Side-chain replacements in a nanobody directed at a bacterial DUF504 protein

The target is a bacterial protein containing DUF504, a domain of unknown function. The sequence used, which may be only one domain of the protein, is: MEAGSIIILNLQDPREKIIGKLLAISPSGITIKGVDVNSFNDWMKQFTHKQTAAIIFPTTVFFPLHRVVSCYLDENMGDVPSFSSQFKVKTKREITKVL

The binder is a nanobody, numbered sequentially and not by an antibody scheme. It starts as: QVQLVETGGGLVQAGGSLRLSCAASGSTFSTYSMGWFRQAPGKEREFVATISRSGGSAYYADSVKGRFTISRDNGKNMVYLQMHSLKPEDTAIYYCAARRGLLSAAPSYYQYWGQGTQVTVSS

The site on the target includes a hydrophobic loop from Ala54 to Pro58, strand residues such as Ile18, Val35, Asp36 and Thr59, and the helical residues Asn38, Ser39 and Asp42. It also takes in Pro14, Glu16 and Arg67. All structures and outcomes here come from computation, not experiment. Each trial modifies the best design so far and is compared with it.

The first trial is Leu102Met/Ser104Phe, in the binder's CDR3. Leu102 lies against target Ile18, Val35, Asp36 and Thr59, with its backbone hydrogen-bonded to Asp36, while Ser104 bonds to the backbone of target Ile55. Predicted affinity decreases sharply. The model finds no reliable binding arrangement. Phenylalanine cannot make the serine's hydrogen bond, but either replacement could be responsible.

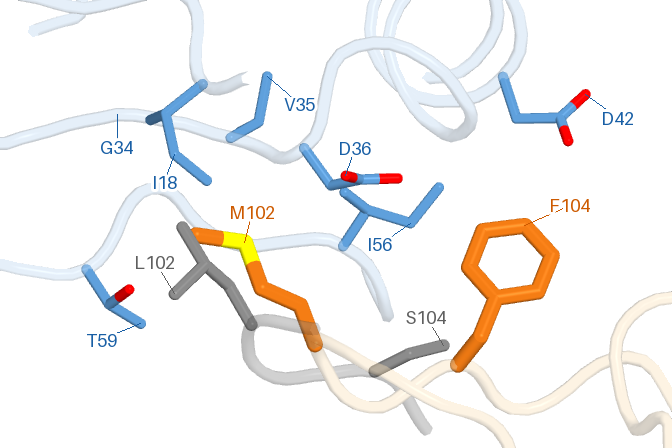
Leu102Met/Ser104Phe, with old side chains in gray, new ones in orange and target residues, including Ile18, Val35 and Asp36, in blue. Dashes in these pictures mark polar contacts in a single prediction; the text follows the consensus of the predictions, so the two can differ.

Thr50Leu changes a CDR2 residue that rests against target Phe57. The variant scores far below the starting design. Its placement is uncertain, and the larger leucine may not fit the space beside the aromatic ring.

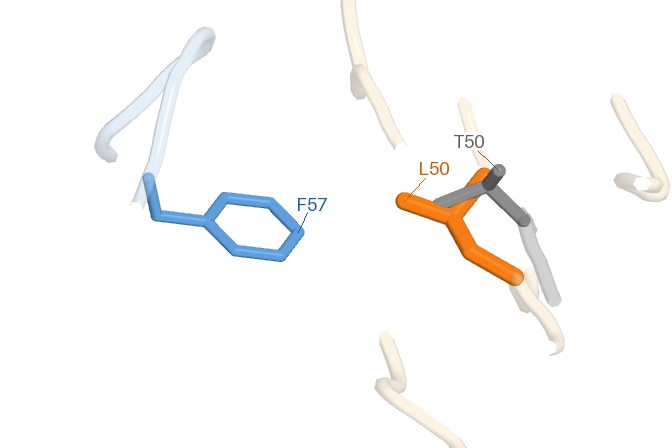
Thr50Leu beside target Phe57.

Ser104Trp/Tyr109Asp replaces the serine bonded to target Ile55 and a CDR3 tyrosine that touches target Ser39 and Ile56 and hydrogen-bonds to Asp42. By the model, this variant is much less likely to bind. No dependable complex emerges. Tryptophan may crowd the target loop and aspartate may repel Asp42, but the effects cannot be separated.

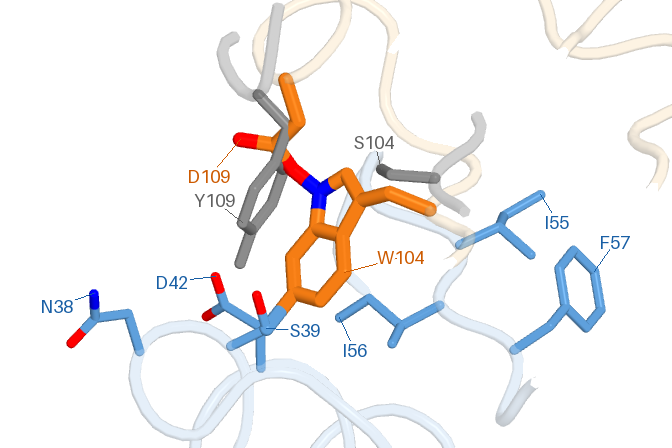
Ser104Trp/Tyr109Asp with target Ser39, Asp42, Ile55 and Ile56.

Tyr109Gln alters only the tyrosine facing target Ser39, Asp42 and Ile56. Predicted affinity is much lower, and the binder has no well-defined position. Glutamine can still form hydrogen bonds, which suggests that the ring's reach and flat surface matter.

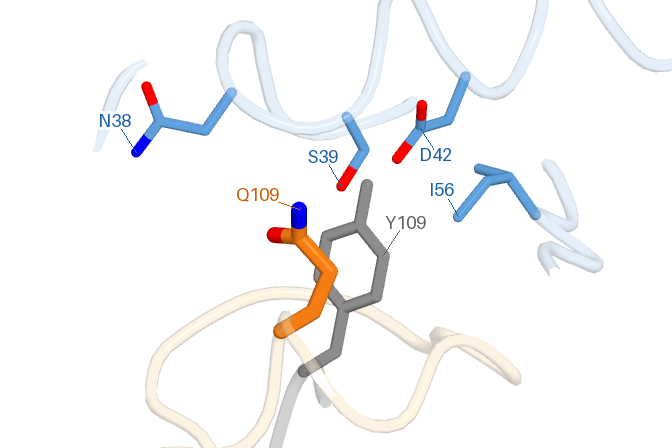
Tyr109Gln with target Asn38, Ser39, Asp42 and Ile56.

Thr50Met/Ala105Ile changes two binder residues that touch target Phe57. Ala105, in CDR3, also shares a main-chain hydrogen bond with target Ile55. The pair is predicted to destabilize the complex greatly. The new contacts cannot be assigned, though crowding around Phe57 would agree with the result for Thr50Leu.

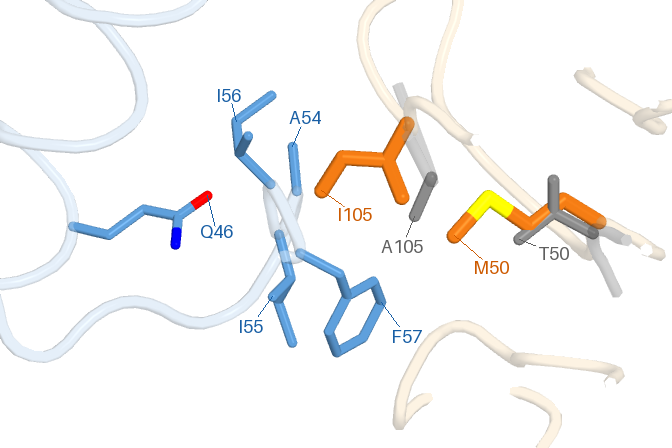
Thr50Met/Ala105Ile with target Ala54, Ile55, Ile56 and Phe57.

Arg99Tyr/Leu102Asn replaces a CDR3 arginine salt-bridged to target Asp36 and the leucine lying against target Ile18 and Val35. It scores below the starting design and gives no trustworthy geometry. Loss of the charge pair, loss of hydrophobic surface or both may account for this.

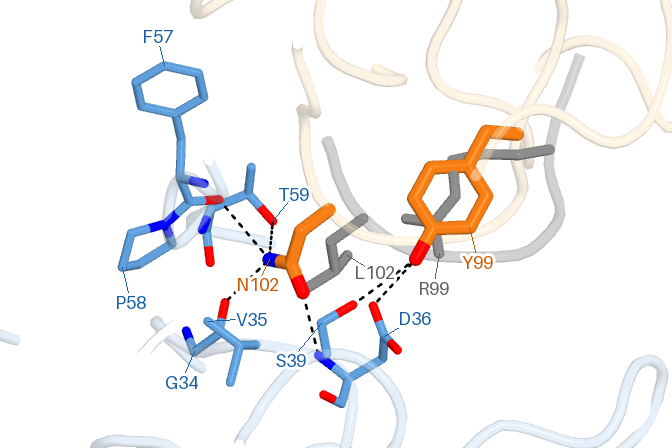
Arg99Tyr/Leu102Asn with target Val35, Asp36 and Thr59.

Arg100Lys/Ala106Leu is also made on the starting design, where CDR3 residues Arg100 and Ala106 touch target Pro14 and Ile55, respectively. Predicted affinity increases, and both replacements are carried forward. Each new side chain keeps its predecessor's partner. Elsewhere, binder framework residue Phe47 now meets target Phe57, and binder Tyr59 hydrogen-bonds to the backbone of target Pro58. Leucine plausibly covers Ile55 better than alanine does, but this trial cannot assign the gain to either replacement.

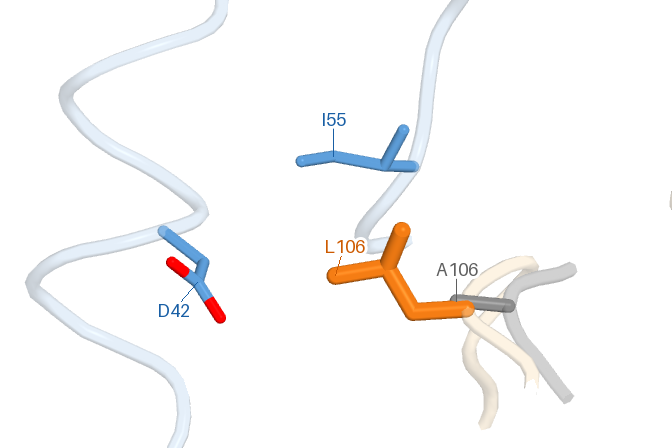
Ala106Leu with target Asp42 and Ile55.

Arg53Ser replaces a CDR2 arginine that forms a salt bridge with target Glu16 while lying near the positive charge of target Arg67. The variant scores far below the best design so far. The model cannot place it with confidence, suggesting that the salt bridge is worth more than relief from the nearby repulsion.

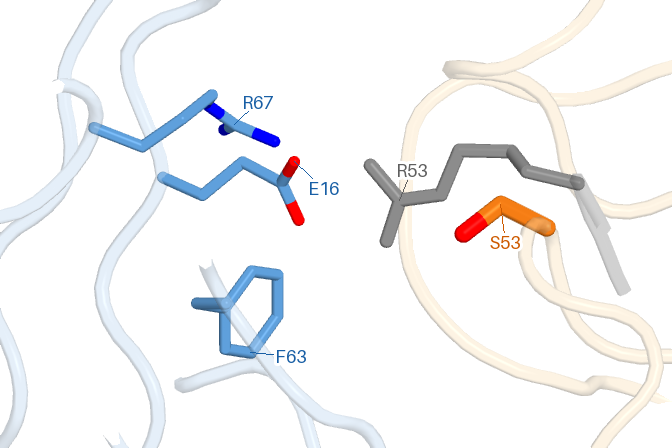
Arg53Ser with target Glu16, Phe63 and Arg67.

Arg53Asp reverses the charge of the same residue beside target Glu16 and Arg67. Predicted affinity decreases steeply, and the arrangement is again unresolved. Aspartate could in principle pair with Arg67, but it gives up the bridge to Glu16 and may repel that residue. Both variants point to a need for a long, positive side chain.

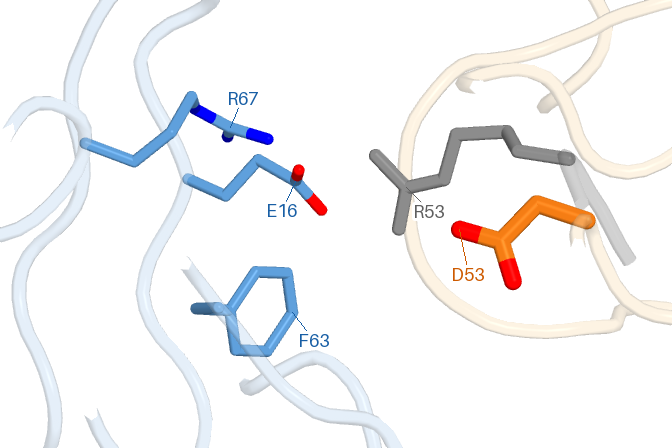
Arg53Asp with target Glu16, Phe63 and Arg67.

Leu106Arg puts a charge where the binder's leucine touches target Ile55. By the model, the variant is less likely to bind. The arginine forms a salt bridge with target Asp42 and no longer lies against Ile55. Charged groups must shed water to pair, so the bridge probably does not repay the lost hydrophobic contact.

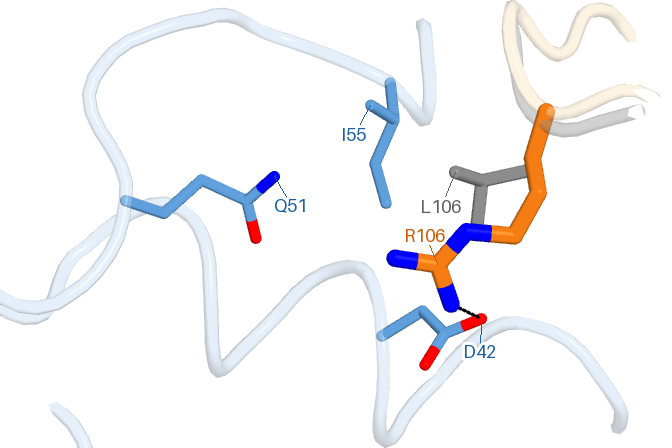
Leu106Arg with target Asp42, Gln51 and Ile55.

Thr50Glu/Tyr109Lys replaces the threonine beside target Phe57 and the tyrosine that now contacts target Ser39, Asp42 and Ile56, with hydrogen bonds to Asp42 and the Asn38 backbone. Predicted affinity is far lower. No credible structure results. A charge beside Phe57 may be costly to bury, and lysine lacks the tyrosine's ring, but their shares of the loss are unknown.

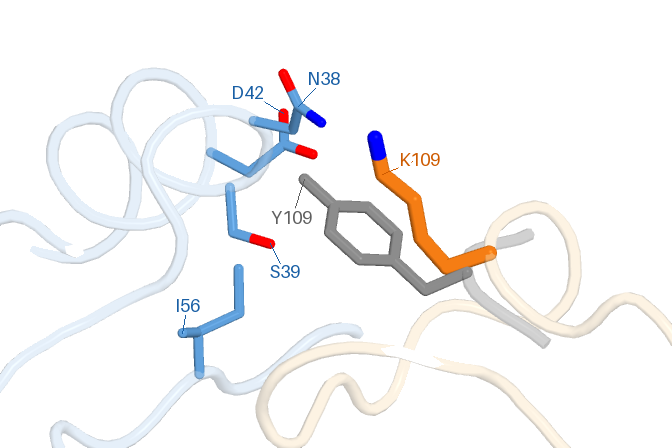
Tyr109Lys with target Asn38, Ser39, Asp42 and Ile56.

Leu103Met changes a CDR3 residue that lies against target Phe57 and joins it through a main-chain hydrogen bond. The replacement is predicted to destabilize the complex. Methionine only grazes target Phe57 and Thr59, the main-chain bond is gone, and binder Tyr59 loses its bond to target Pro58. The branched, less flexible leucine seems better able to hold the two backbones together.

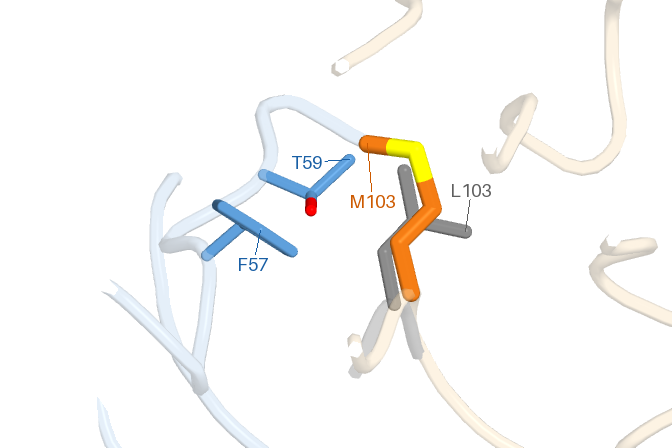
Leu103Met with target Phe57 and Thr59.

Ser57Tyr/Gly101Asn enlarges two binder residues. Ser57, in CDR2, just brushes target Thr59, and Gly101, in CDR3, makes light contact with target Glu16 and Asp36. The variant scores far below the best design so far and cannot be positioned reliably. Such faint contacts do not explain the loss, although space may be tight or the loop may need glycine's backbone freedom.

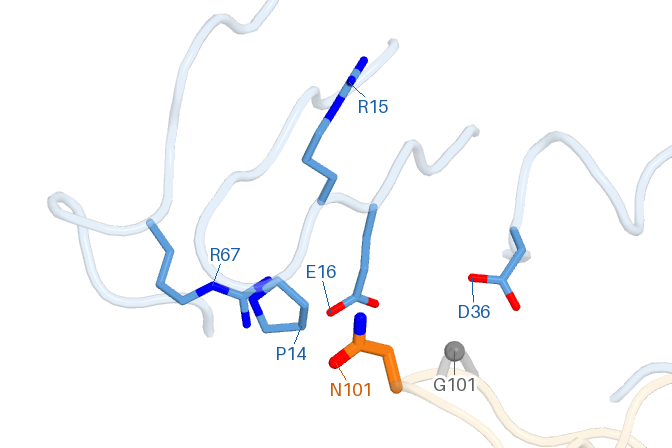
Gly101Asn, laid onto the earlier design's pose, with target Pro14, Glu16 and Asp36.

Tyr59Gln replaces the CDR2 tyrosine that touches target Phe57 and bonds to the backbone of target Pro58. Predicted affinity is essentially unchanged, and the tyrosine is retained. Glutamine keeps the Phe57 contact without the hydrogen bond, so that bond appears to contribute little.

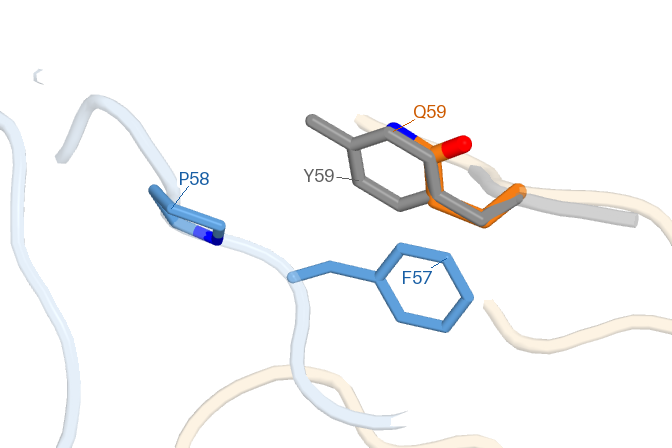
Tyr59Gln with target Phe57 and Pro58.

Leu102Ser puts a small polar residue in place of the leucine that contacts target Ile18, Val35 and Asp36. Predicted affinity decreases. Serine keeps the Val35 contact and the backbone bond to Asp36, and adds hydrogen bonds to that aspartate's backbone and side chain. The Ile18 contact disappears, as does the bond from binder Tyr59 to target Pro58. The added polar bonds apparently cannot make up for the lost hydrophobic bulk.

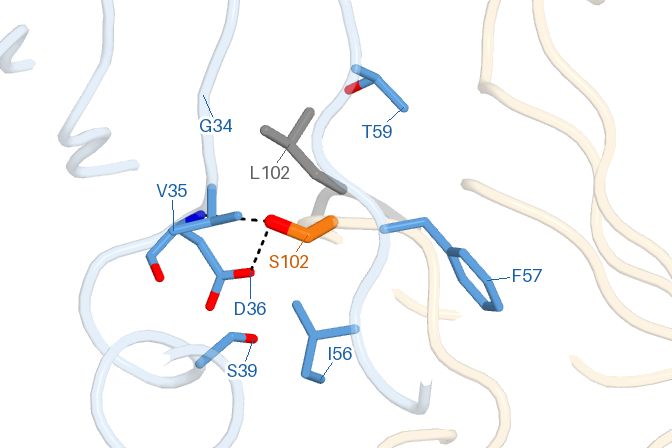
Leu102Ser with target Val35, Asp36 and Thr59.

Lys100Ile exchanges the CDR3 lysine resting on target Pro14 for a branched, uncharged residue. By the model, this variant is more likely to bind, and it becomes the best design so far. Isoleucine touches target Glu16 as well as Pro14, and binder Tyr109 now also rests against target Asn38. A compact hydrocarbon probably suits the proline ring better than the flexible, charged chains of lysine and arginine.

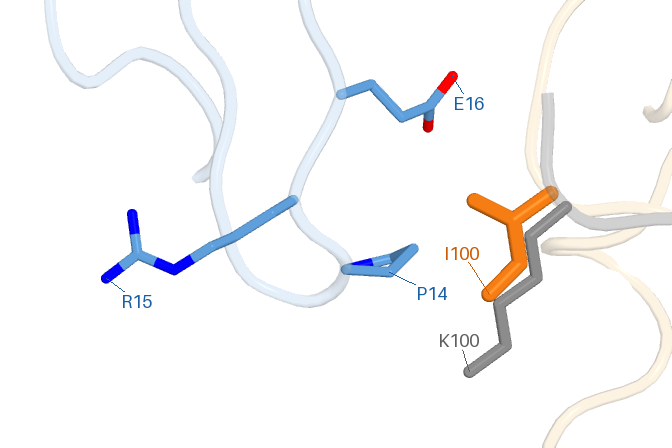
Lys100Ile with target Pro14, Arg15 and Glu16.

Ser104Gly replaces the serine that hydrogen-bonds to the backbone of target Ile55. Predicted affinity is much lower. Glycine makes only marginal contact with target Ile55, Ile56 and Phe57. The missing hydroxyl is a likely cause, perhaps together with a looser loop, and the earlier variants with phenylalanine or tryptophan here also lack it.

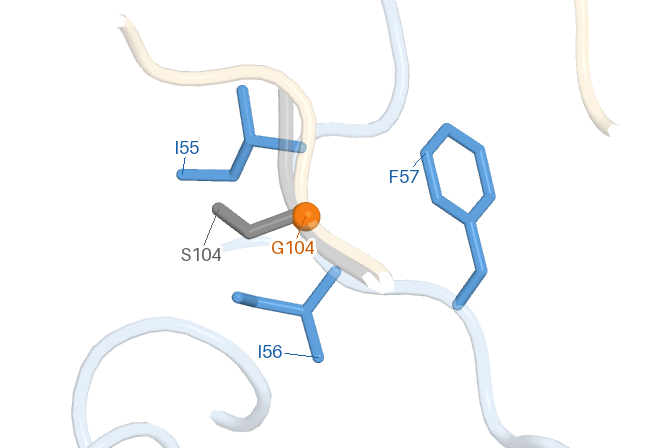
Ser104Gly with target Ile55, Ile56 and Phe57.

Tyr109Phe removes the hydroxyl from the tyrosine that contacts target Asn38, Ser39, Asp42 and Ile56 and bonds to Asp42 and the Asn38 backbone. The variant scores below the best design so far. The ring keeps all its neighbors, but the hydrogen bonds vanish. Together with the larger loss for glutamine, this suggests that both ring and hydroxyl contribute.

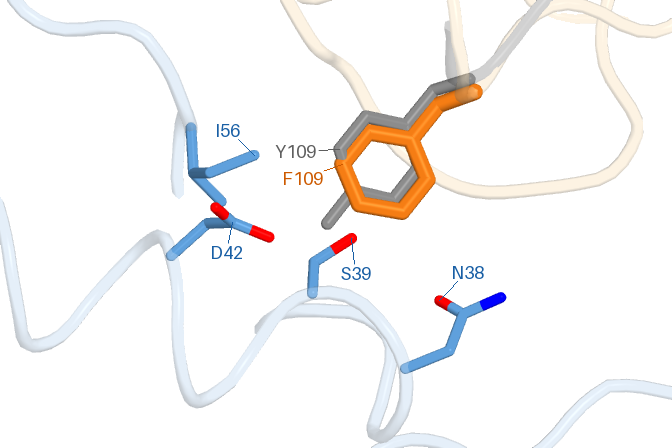
Tyr109Phe with target Asn38, Ser39, Asp42 and Ile56.

The best design overall is Arg100Ile/Ala106Leu. Its predicted affinity is much higher than that of the starting design, although the model is only moderately confident of its interface. Its sequence is: QVQLVETGGGLVQAGGSLRLSCAASGSTFSTYSMGWFRQAPGKEREFVATISRSGGSAYYADSVKGRFTISRDNGKNMVYLQMHSLKPEDTAIYYCAARIGLLSALPSYYQYWGQGTQVTVSS

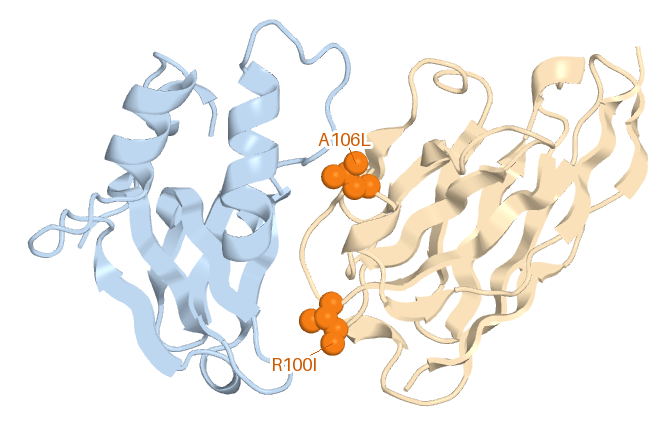
The final complex, with the target in pale blue, the binder in pale orange and the side chains introduced by Arg100Ile/Ala106Leu as orange spheres.

The predictions favor a binder whose CDR3 lies closely along target Ile55 to Phe57, held by the main chain of Leu103 and Ala105 and the hydroxyl of Ser104. They favor branched hydrophobic side chains around this stretch: Ile100 on target Pro14, Leu102 on target Ile18 and Val35, Leu103 on target Phe57 and Leu106 on target Ile55. Binder position 109 does best with tyrosine, which reaches target Asn38 and Asp42, and position 53 with arginine, which pairs with target Glu16. Binder Arg99, opposite target Asp36, also seems worth keeping, though it is never changed alone. Binder position 59 accepts either tyrosine or glutamine.

The predictions disfavor a larger residue at binder position 50 and, on the weaker evidence of paired replacements, added bulk at 57, 101, 104 and 105. They also disfavor removing the hydroxyl at 104 or 109, and trading hydrophobic contact at 102 or 106 for new hydrogen bonds or a salt bridge.